Nanobody mutations against Vitreoscilla NlpE

The target is the copper resistance protein NlpE N-terminal domain-containing protein from Vitreoscilla: MKTLSFALACSFFLAACQYRTHAQIAANHARHQDHDHMREHLAYSMTGDTAENSLDWAGLYVGHIPCPECDSIRIDLELRPDKTYHLQEQHLTENRIHHQQQFTGRFEFDARQPSLIRLDAQAAQRIFFIGEGYAEARNRQTGAPLSNERSYRIAQIKAY

The starting nanobody, numbered sequentially like the target, is: QVQLVESGGGLVQAGDSLRLSCAASGLTFSNYPVGWFRQAPGREREFVASISVLGTTNYGTDSVKGRFAISRDNAKNTMYLQMNSLKPEDTAVYYCAANGPYGLRYDYDYWGQGTQVTVSS

This is the structural model for those sequences.
């Protein structure tokens, strides 16, 4: 039984962790919920389940995402345990590479949305959501999904 | 840190030409869709022109198409907007912008501070 497991279930628990609230649902009443249920988020242990502490996030992710002006972009993303990365992007049309680029650097888990990682300025601060066995490219400014209709997920093909 | 810096704006007369430049630091233009937007007083910002990673150009309105030309010099990490046959209605602050990776058309993450273009009749 997980002692700290509100794993992955509720985005409202992803509030800024350094501010120790986590799930500051301020419009709540002073009922039983305010007094008892959320006291487990004490100041001394401000951590909850996050992608960093709950998932085998290190490894190699590969997949194809939508391309507005080509058939697809192939993404090869390597996340290393020391928080470094390698990212390769290949713009493909009819199985041919029309453009490719590579980035290396460091990444961090986002303090306000702990399932997101942010690559450094070398990769223009690209954001990926880290899920169970996959990553998903996200809007860099908001962390939101890029589309409701097209998949931006890449599969973890090797875990370290 | 990504910075985009526009230059080349100014006051010109109708019929004149003007070339805007946008220099980037912290971001390699050839790896991102990049473009120009403008905003006249009291109006919403409007799309002027873009150039994709693959070099495909797009223009906002018919009045811009044929008079303006976007280009990119990857060796200088600089984008240009050549504006010909300028009209008073081209008066605006012009912004360069770079799209975020994997972003939708017109979903630009990085913006310059803008350069004023004023066209007198």

All structures and binding outcomes here are computed predictions, not measurements.

The first step puts leucine in place of the binder's Ser30 in CDR1 and lysine in place of Leu54 in CDR2. Neither has known contacts, since the starting design cannot be placed reliably on the target. Predicted binding is reduced. The variant is no easier to place, so contacts offer no explanation, and the starting design stays.

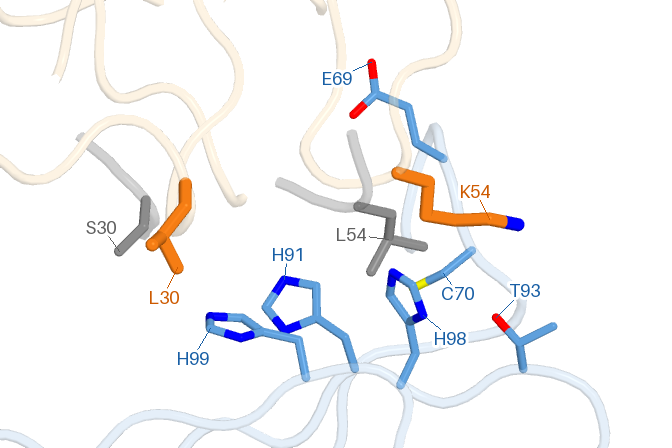
Lys54 and Leu30 near the target's Glu69, His91 and His99, with old side chains gray, new ones orange and target residues blue. These views use one predicted model apiece and draw its polar contacts as dashes; some don't hold up in repeat predictions, and the text doesn't count them.

Next, CDR3 takes valine in place of Pro101 and proline in place of Tyr102, again with no known contacts. Against the starting design, the variant is predicted to bind more weakly. Its position remains uncertain, leaving the cause open, and both mutations are dropped.

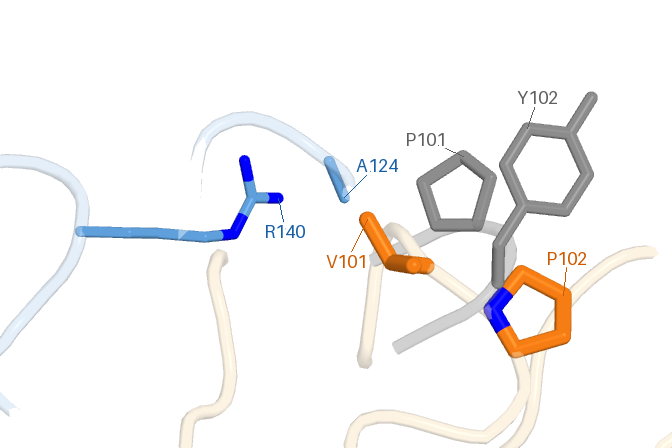
Val101 and Pro102 with the target's Ala124 and Arg140.

The third step puts leucine in place of Gly100 and asparagine in place of Tyr106, two more CDR3 residues without known contacts. With these, the binder is predicted to rank far above the starting design. It now docks in a defined way, with Leu100 against the target's Arg126 and Asn106 making no lasting contact. Leucine may cover the arginine's hydrocarbon stem and restrict a loop that glycine left flexible, though this step cannot separate the two mutations. The variant becomes the best design so far.

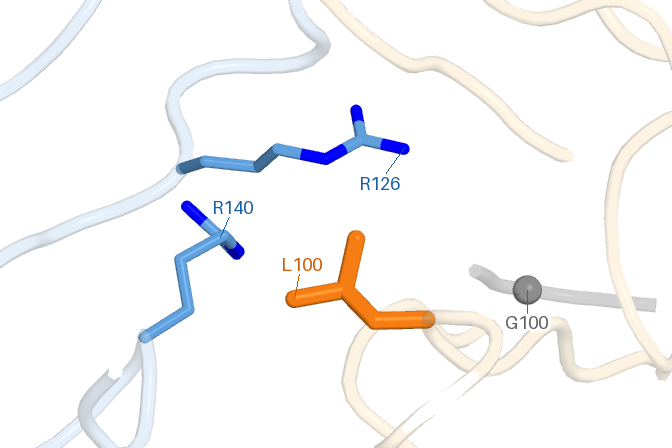
Leucine in place of Gly100, with the target's Arg126 and Arg140.

Asparagine then goes in place of Tyr32 in CDR1, and phenylalanine in place of Tyr102. Tyr32 rests on the target's Ala124 and hydrogen-bonds to Arg126, while Tyr102 lies against the target's Ile65, Ile73, Ala137 and Leu146. Modelled binding weakens sharply, and the defined docking is lost. Losing the ring at 32 or the hydroxyl at 102 could be responsible. Both tyrosines stay.

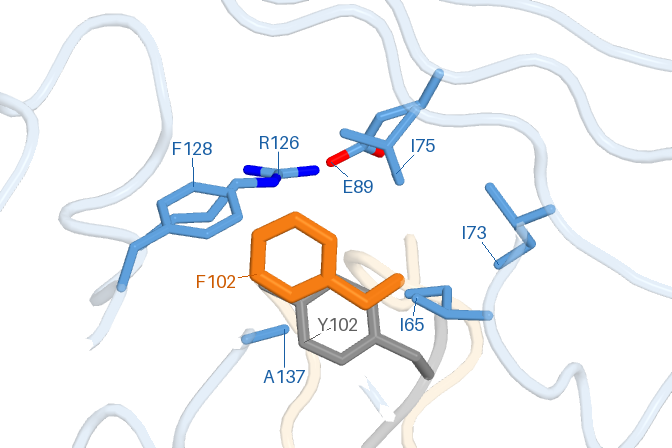
Phenylalanine in place of Tyr102, among the target's Ile65, Ile73, Glu89 and Ala137.

The fifth step puts glycine in place of Ser52 and glutamine in place of both Leu104 and Asp109. Ser52 hydrogen-bonds to the target's Glu69, Leu104 touches its Leu146, and the Asp109 backbone bonds to its Arg140 and Gln141. In the predictions, the combination boosts binding. Gln109 keeps those backbone bonds, adds a bond to the Arg140 backbone and packs against Asn139 and Arg140. Gly52 and Gln104 only graze the target, but the binder's Leu54 now engages Glu69. The added contacts may explain the gain, with no single mutation earning the credit. All three carry forward.

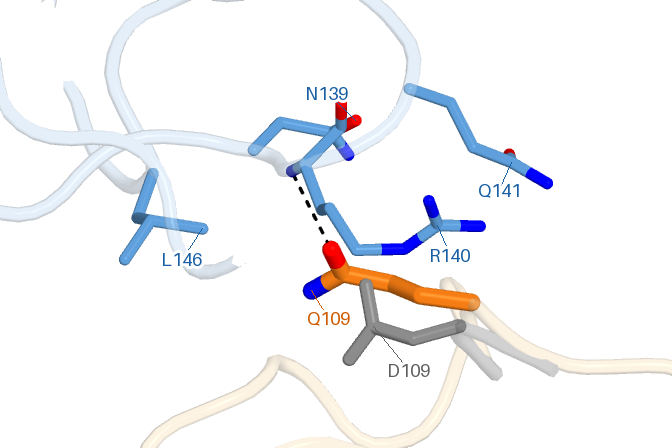
Glutamine in place of Asp109, beside the target's Asn139, Arg140 and Gln141.

Next come aspartate in place of Gly26, tyrosine in place of Leu27 and asparagine in place of Tyr110. The first two, in CDR1, brush the target's Ala121 and Ala124. Tyr110, in CDR3, lies against the target's Arg140 and hydrogen-bonds to it and to the Ala124 backbone. Predicted binding is greatly reduced. The binder shifts: Tyr27 meets the target's Gln122, Asp26 and Asn110 hold nothing steadily, and the binder's Asn31 loses its bonds to His99 and Gln101. Asparagine is probably too short to span tyrosine's two partners, though the CDR1 mutations may contribute. None is kept.

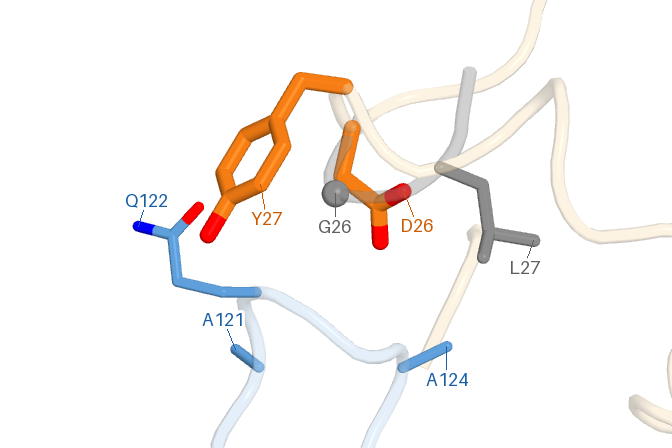
Tyr27 and Asp26 near the target's Ala121, Gln122 and Ala124.

The seventh step puts proline in place of Gly52 and asparagine in place of Tyr108, which make only glancing contact with the target's Glu69 and Gln141, respectively. Against the best design so far, the variant is expected to bind far more weakly. It has no reliable placement. Such light contacts do not explain the loss, which may instead reflect altered loop shapes. Both mutations are discarded.

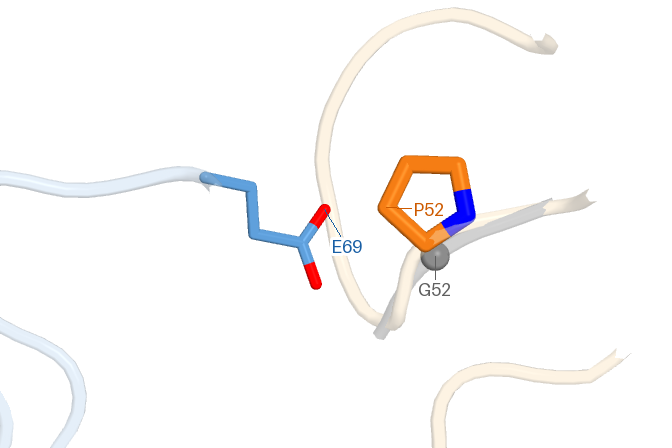
Proline in place of Gly52, near the target's Glu69.

Valine in place of Tyr102 is then tried alone. In this design the tyrosine contacts the target's Ile65, Ala137 and Leu146. With valine, the binder is predicted to rank far below the best design so far. Val102 touches Ile65, Ile73 and Tyr152 but misses Ala137 and Leu146, and the binder's Pro101 leaves the target's His91. Being hydrophobic is apparently not enough here, and the patch seems to need tyrosine's reach and shape. Tyr102 stays.

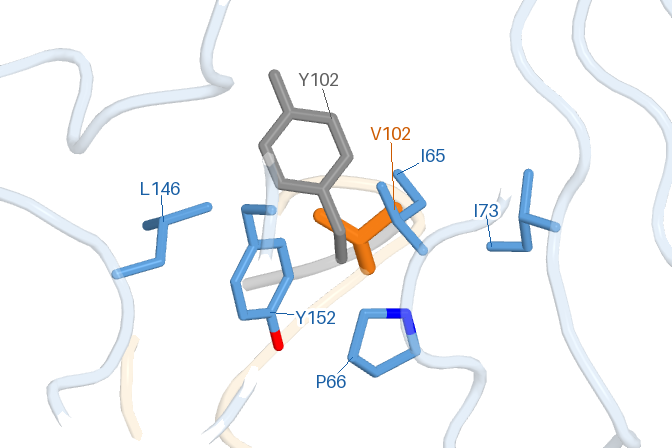
Valine in place of Tyr102, with the target's Ile65, Ile73, Leu146 and Tyr152.

The ninth step puts serine in place of Gln109, which packs against the target's Asn139 and Arg140 and hydrogen-bonds with Arg140 and Gln141. Modelled binding improves. Ser109 bonds to Arg140 through both backbone and side chain and rests against Gln141. The binder's Thr56 also gains packing with Glu69, and its Tyr110 with Ala124. A small polar side chain may let the loop settle closer. This becomes the best design so far.

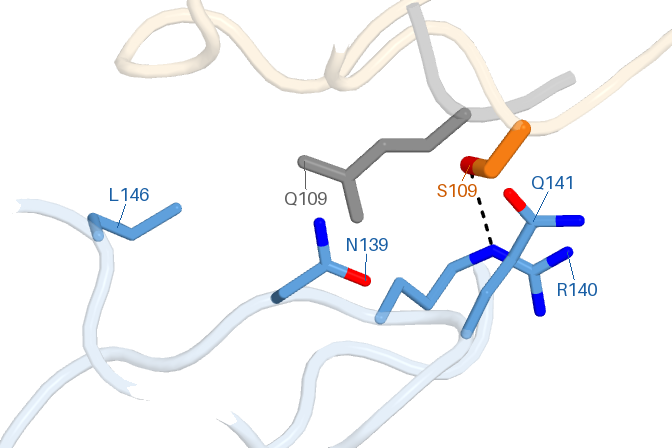
Serine in place of Gln109, beside the target's Asn139, Arg140 and Gln141.

Glycine then returns in place of Leu100, which leans on the target's Arg126. In the predictions, this severely compromises binding. Gly100 only skims Arg140, and the binder's Tyr32 and Pro101 lose their packing with the target's Arg126 and His91, respectively. This single mutation shows that leucine matters in its own right, probably by supporting its neighbors as well as covering Arg126. It is retained.

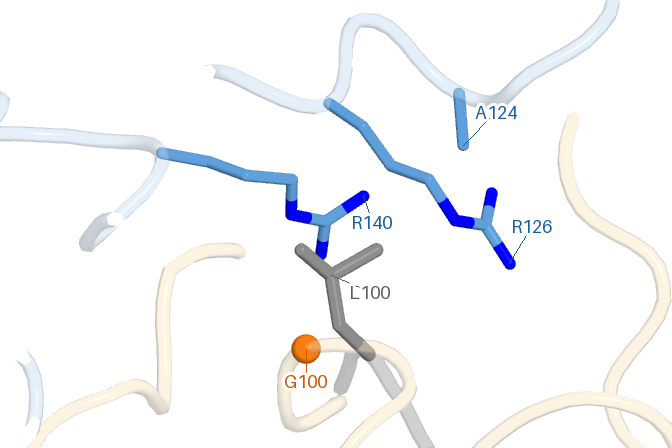
Glycine in place of Leu100, with the target's Ala124, Arg126 and Arg140.

The eleventh step puts aspartate in place of Ser109, which bonds to the target's Arg140 and touches Gln141. Predicted binding is reduced, even though Asp109 forms a salt bridge with Arg140. Its backbone bond goes to Gln141 instead of Arg140. The charge pair may not repay the cost of stripping water from a carboxylate, and the smaller, neutral serine remains.

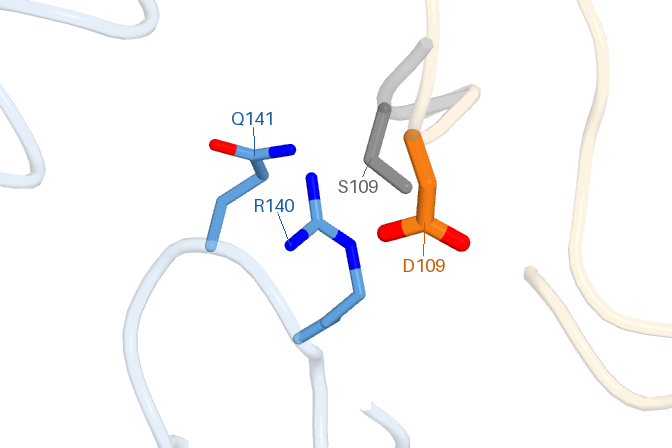
Aspartate in place of Ser109, beside the target's Arg140 and Gln141.

Next are tyrosine in place of Thr56, tryptophan in place of Tyr102 and serine in place of Asp107. Thr56 hydrogen-bonds to the target's Glu69, Tyr102 covers the hydrophobic patch around Ile65, and Asp107 bonds to Asn139. Against the best design so far, the variant is expected to bind much more weakly. No dependable docking emerges. The larger rings may crowd the interface, or the original hydrogen bonds may be missed. All three mutations are dropped.

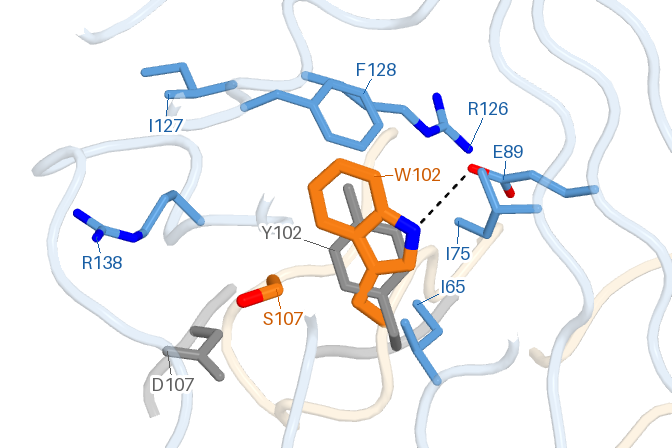
Trp102 and Ser107 with the target's Ile65, Glu89, Phe128 and Arg138.

The thirteenth step puts aspartate in place of Tyr102, on that same patch, and asparagine in place of Tyr110, which spans the target's Ala124 and Arg140. With these, the binder is predicted to rank far below the best design so far. Its placement becomes uncertain. A carboxylate should suit the nonpolar patch poorly, and two aromatic surfaces vanish at once, so the cause cannot be narrowed. Neither mutation is kept.

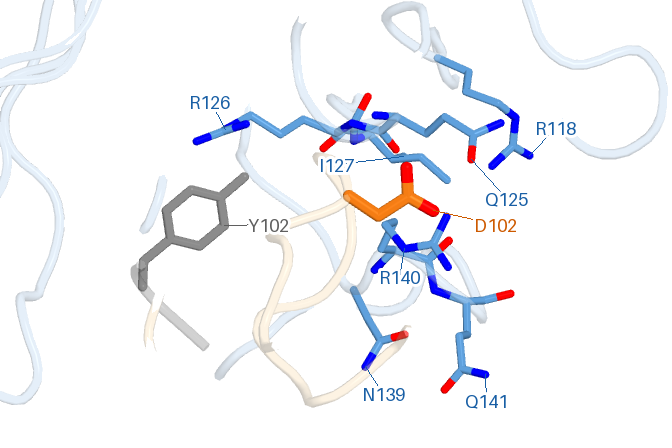
Aspartate in place of Tyr102, with the target's Arg126, Asn139 and Arg140.

Leucine then goes in place of Asp107, the partner of the target's Asn139, and tryptophan in place of Tyr110, the link between Ala124 and Arg140. Modelled binding weakens greatly. The binder shifts, with Leu107 against the target's Arg140 and Gln141, and Trp110 against Phe103, Ala123 and Ala124. Meanwhile, the binder's Asn31 loses contacts with Gln101, and its Tyr32 leaves Ala124. The new packing seems to come at the expense of the established fit, and both mutations are set aside.

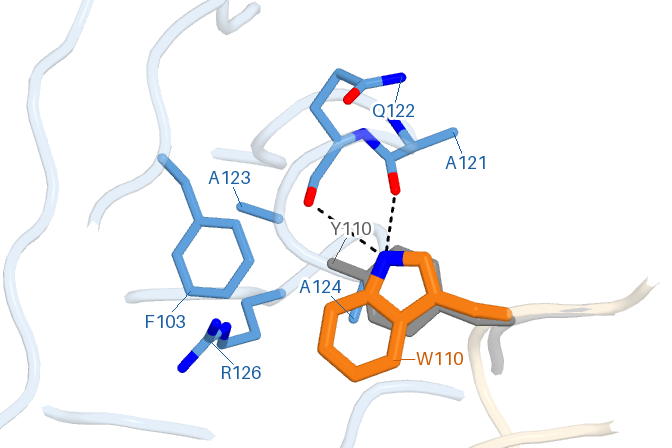
Tryptophan in place of Tyr110, near the target's Phe103, Ala123 and Ala124.

Another step puts threonine in place of Asn31, phenylalanine in place of Tyr32 and threonine in place of Val53. Asn31 hydrogen-bonds to the target's His99 and Gln101, Tyr32 bonds to Arg126, and Val53 rests on His91 and His99. In the predictions, the set severely compromises binding. The variant cannot be placed with confidence. Though conservative, these mutations remove an amide and a hydroxyl that made hydrogen bonds and add polarity to a packing surface, any of which could matter. None carries forward.

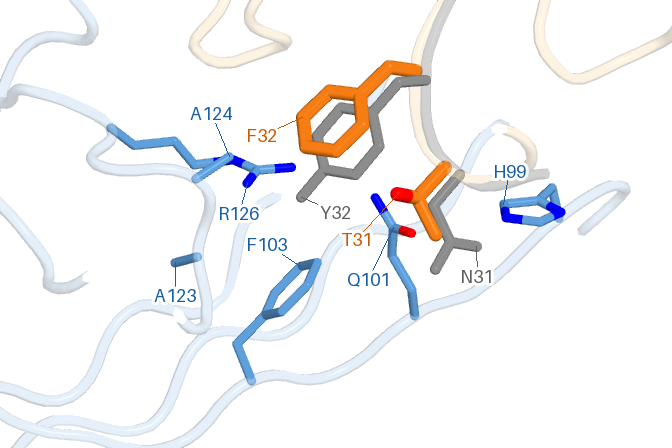
Thr31 and Phe32 with the target's His99, Gln101 and Arg126.

The best design overall comes from the ninth step and differs from the start by Gly52, Leu100, Gln104, Asn106 and Ser109. It has a confidently modelled interface and is predicted to bind far better than the starting nanobody: QVQLVESGGGLVQAGDSLRLSCAASGLTFSNYPVGWFRQAPGREREFVASIGVLGTTNYGTDSVKGRFAISRDNAKNTMYLQMNSLKPEDTAVYYCAANLPYGQRNDYSYWGQGTQVTVSS

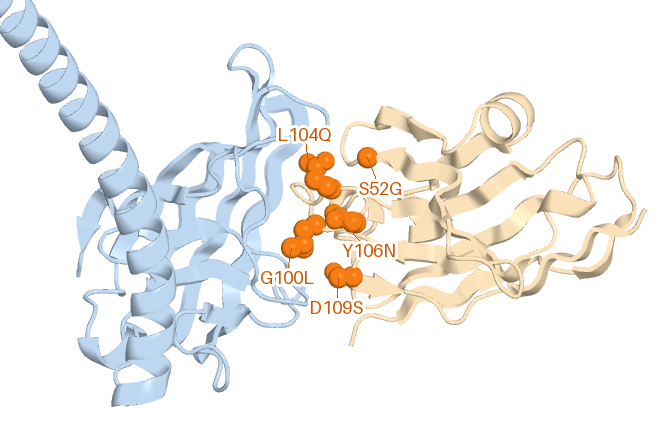
The final complex, with the target pale blue, the binder pale orange and side chains that differ from the start as orange spheres.

The predictions favor a binder with a nonpolar leucine at 100 against the target's Arg126, a tyrosine at 102 over Ile65, Ile73, Ala137 and Leu146, and a small, neutral serine at 109 bonding to Arg140. Single mutations support each of these choices.

Evidence for the other positions comes from combined mutations or contacts alone. It favors keeping the binder's Tyr32 and Tyr110, whose rings pack while they also hydrogen-bond, around the target's Ala124, Arg126 and Arg140. Polar Asn31 serves the target's His99 and Gln101, and Asp107 its Asn139. Nonpolar Val53, Leu54 and Pro101 cover the target's His91, while the backbone at 53 and 54 and the Thr56 side chain hold Glu69.

The predictions argue against glycine at 100, valine at 102 and aspartate at 109, despite its salt bridge. They also discourage replacing the interface tyrosines, since every variant that does so ranks lower, whether the replacement is smaller or larger.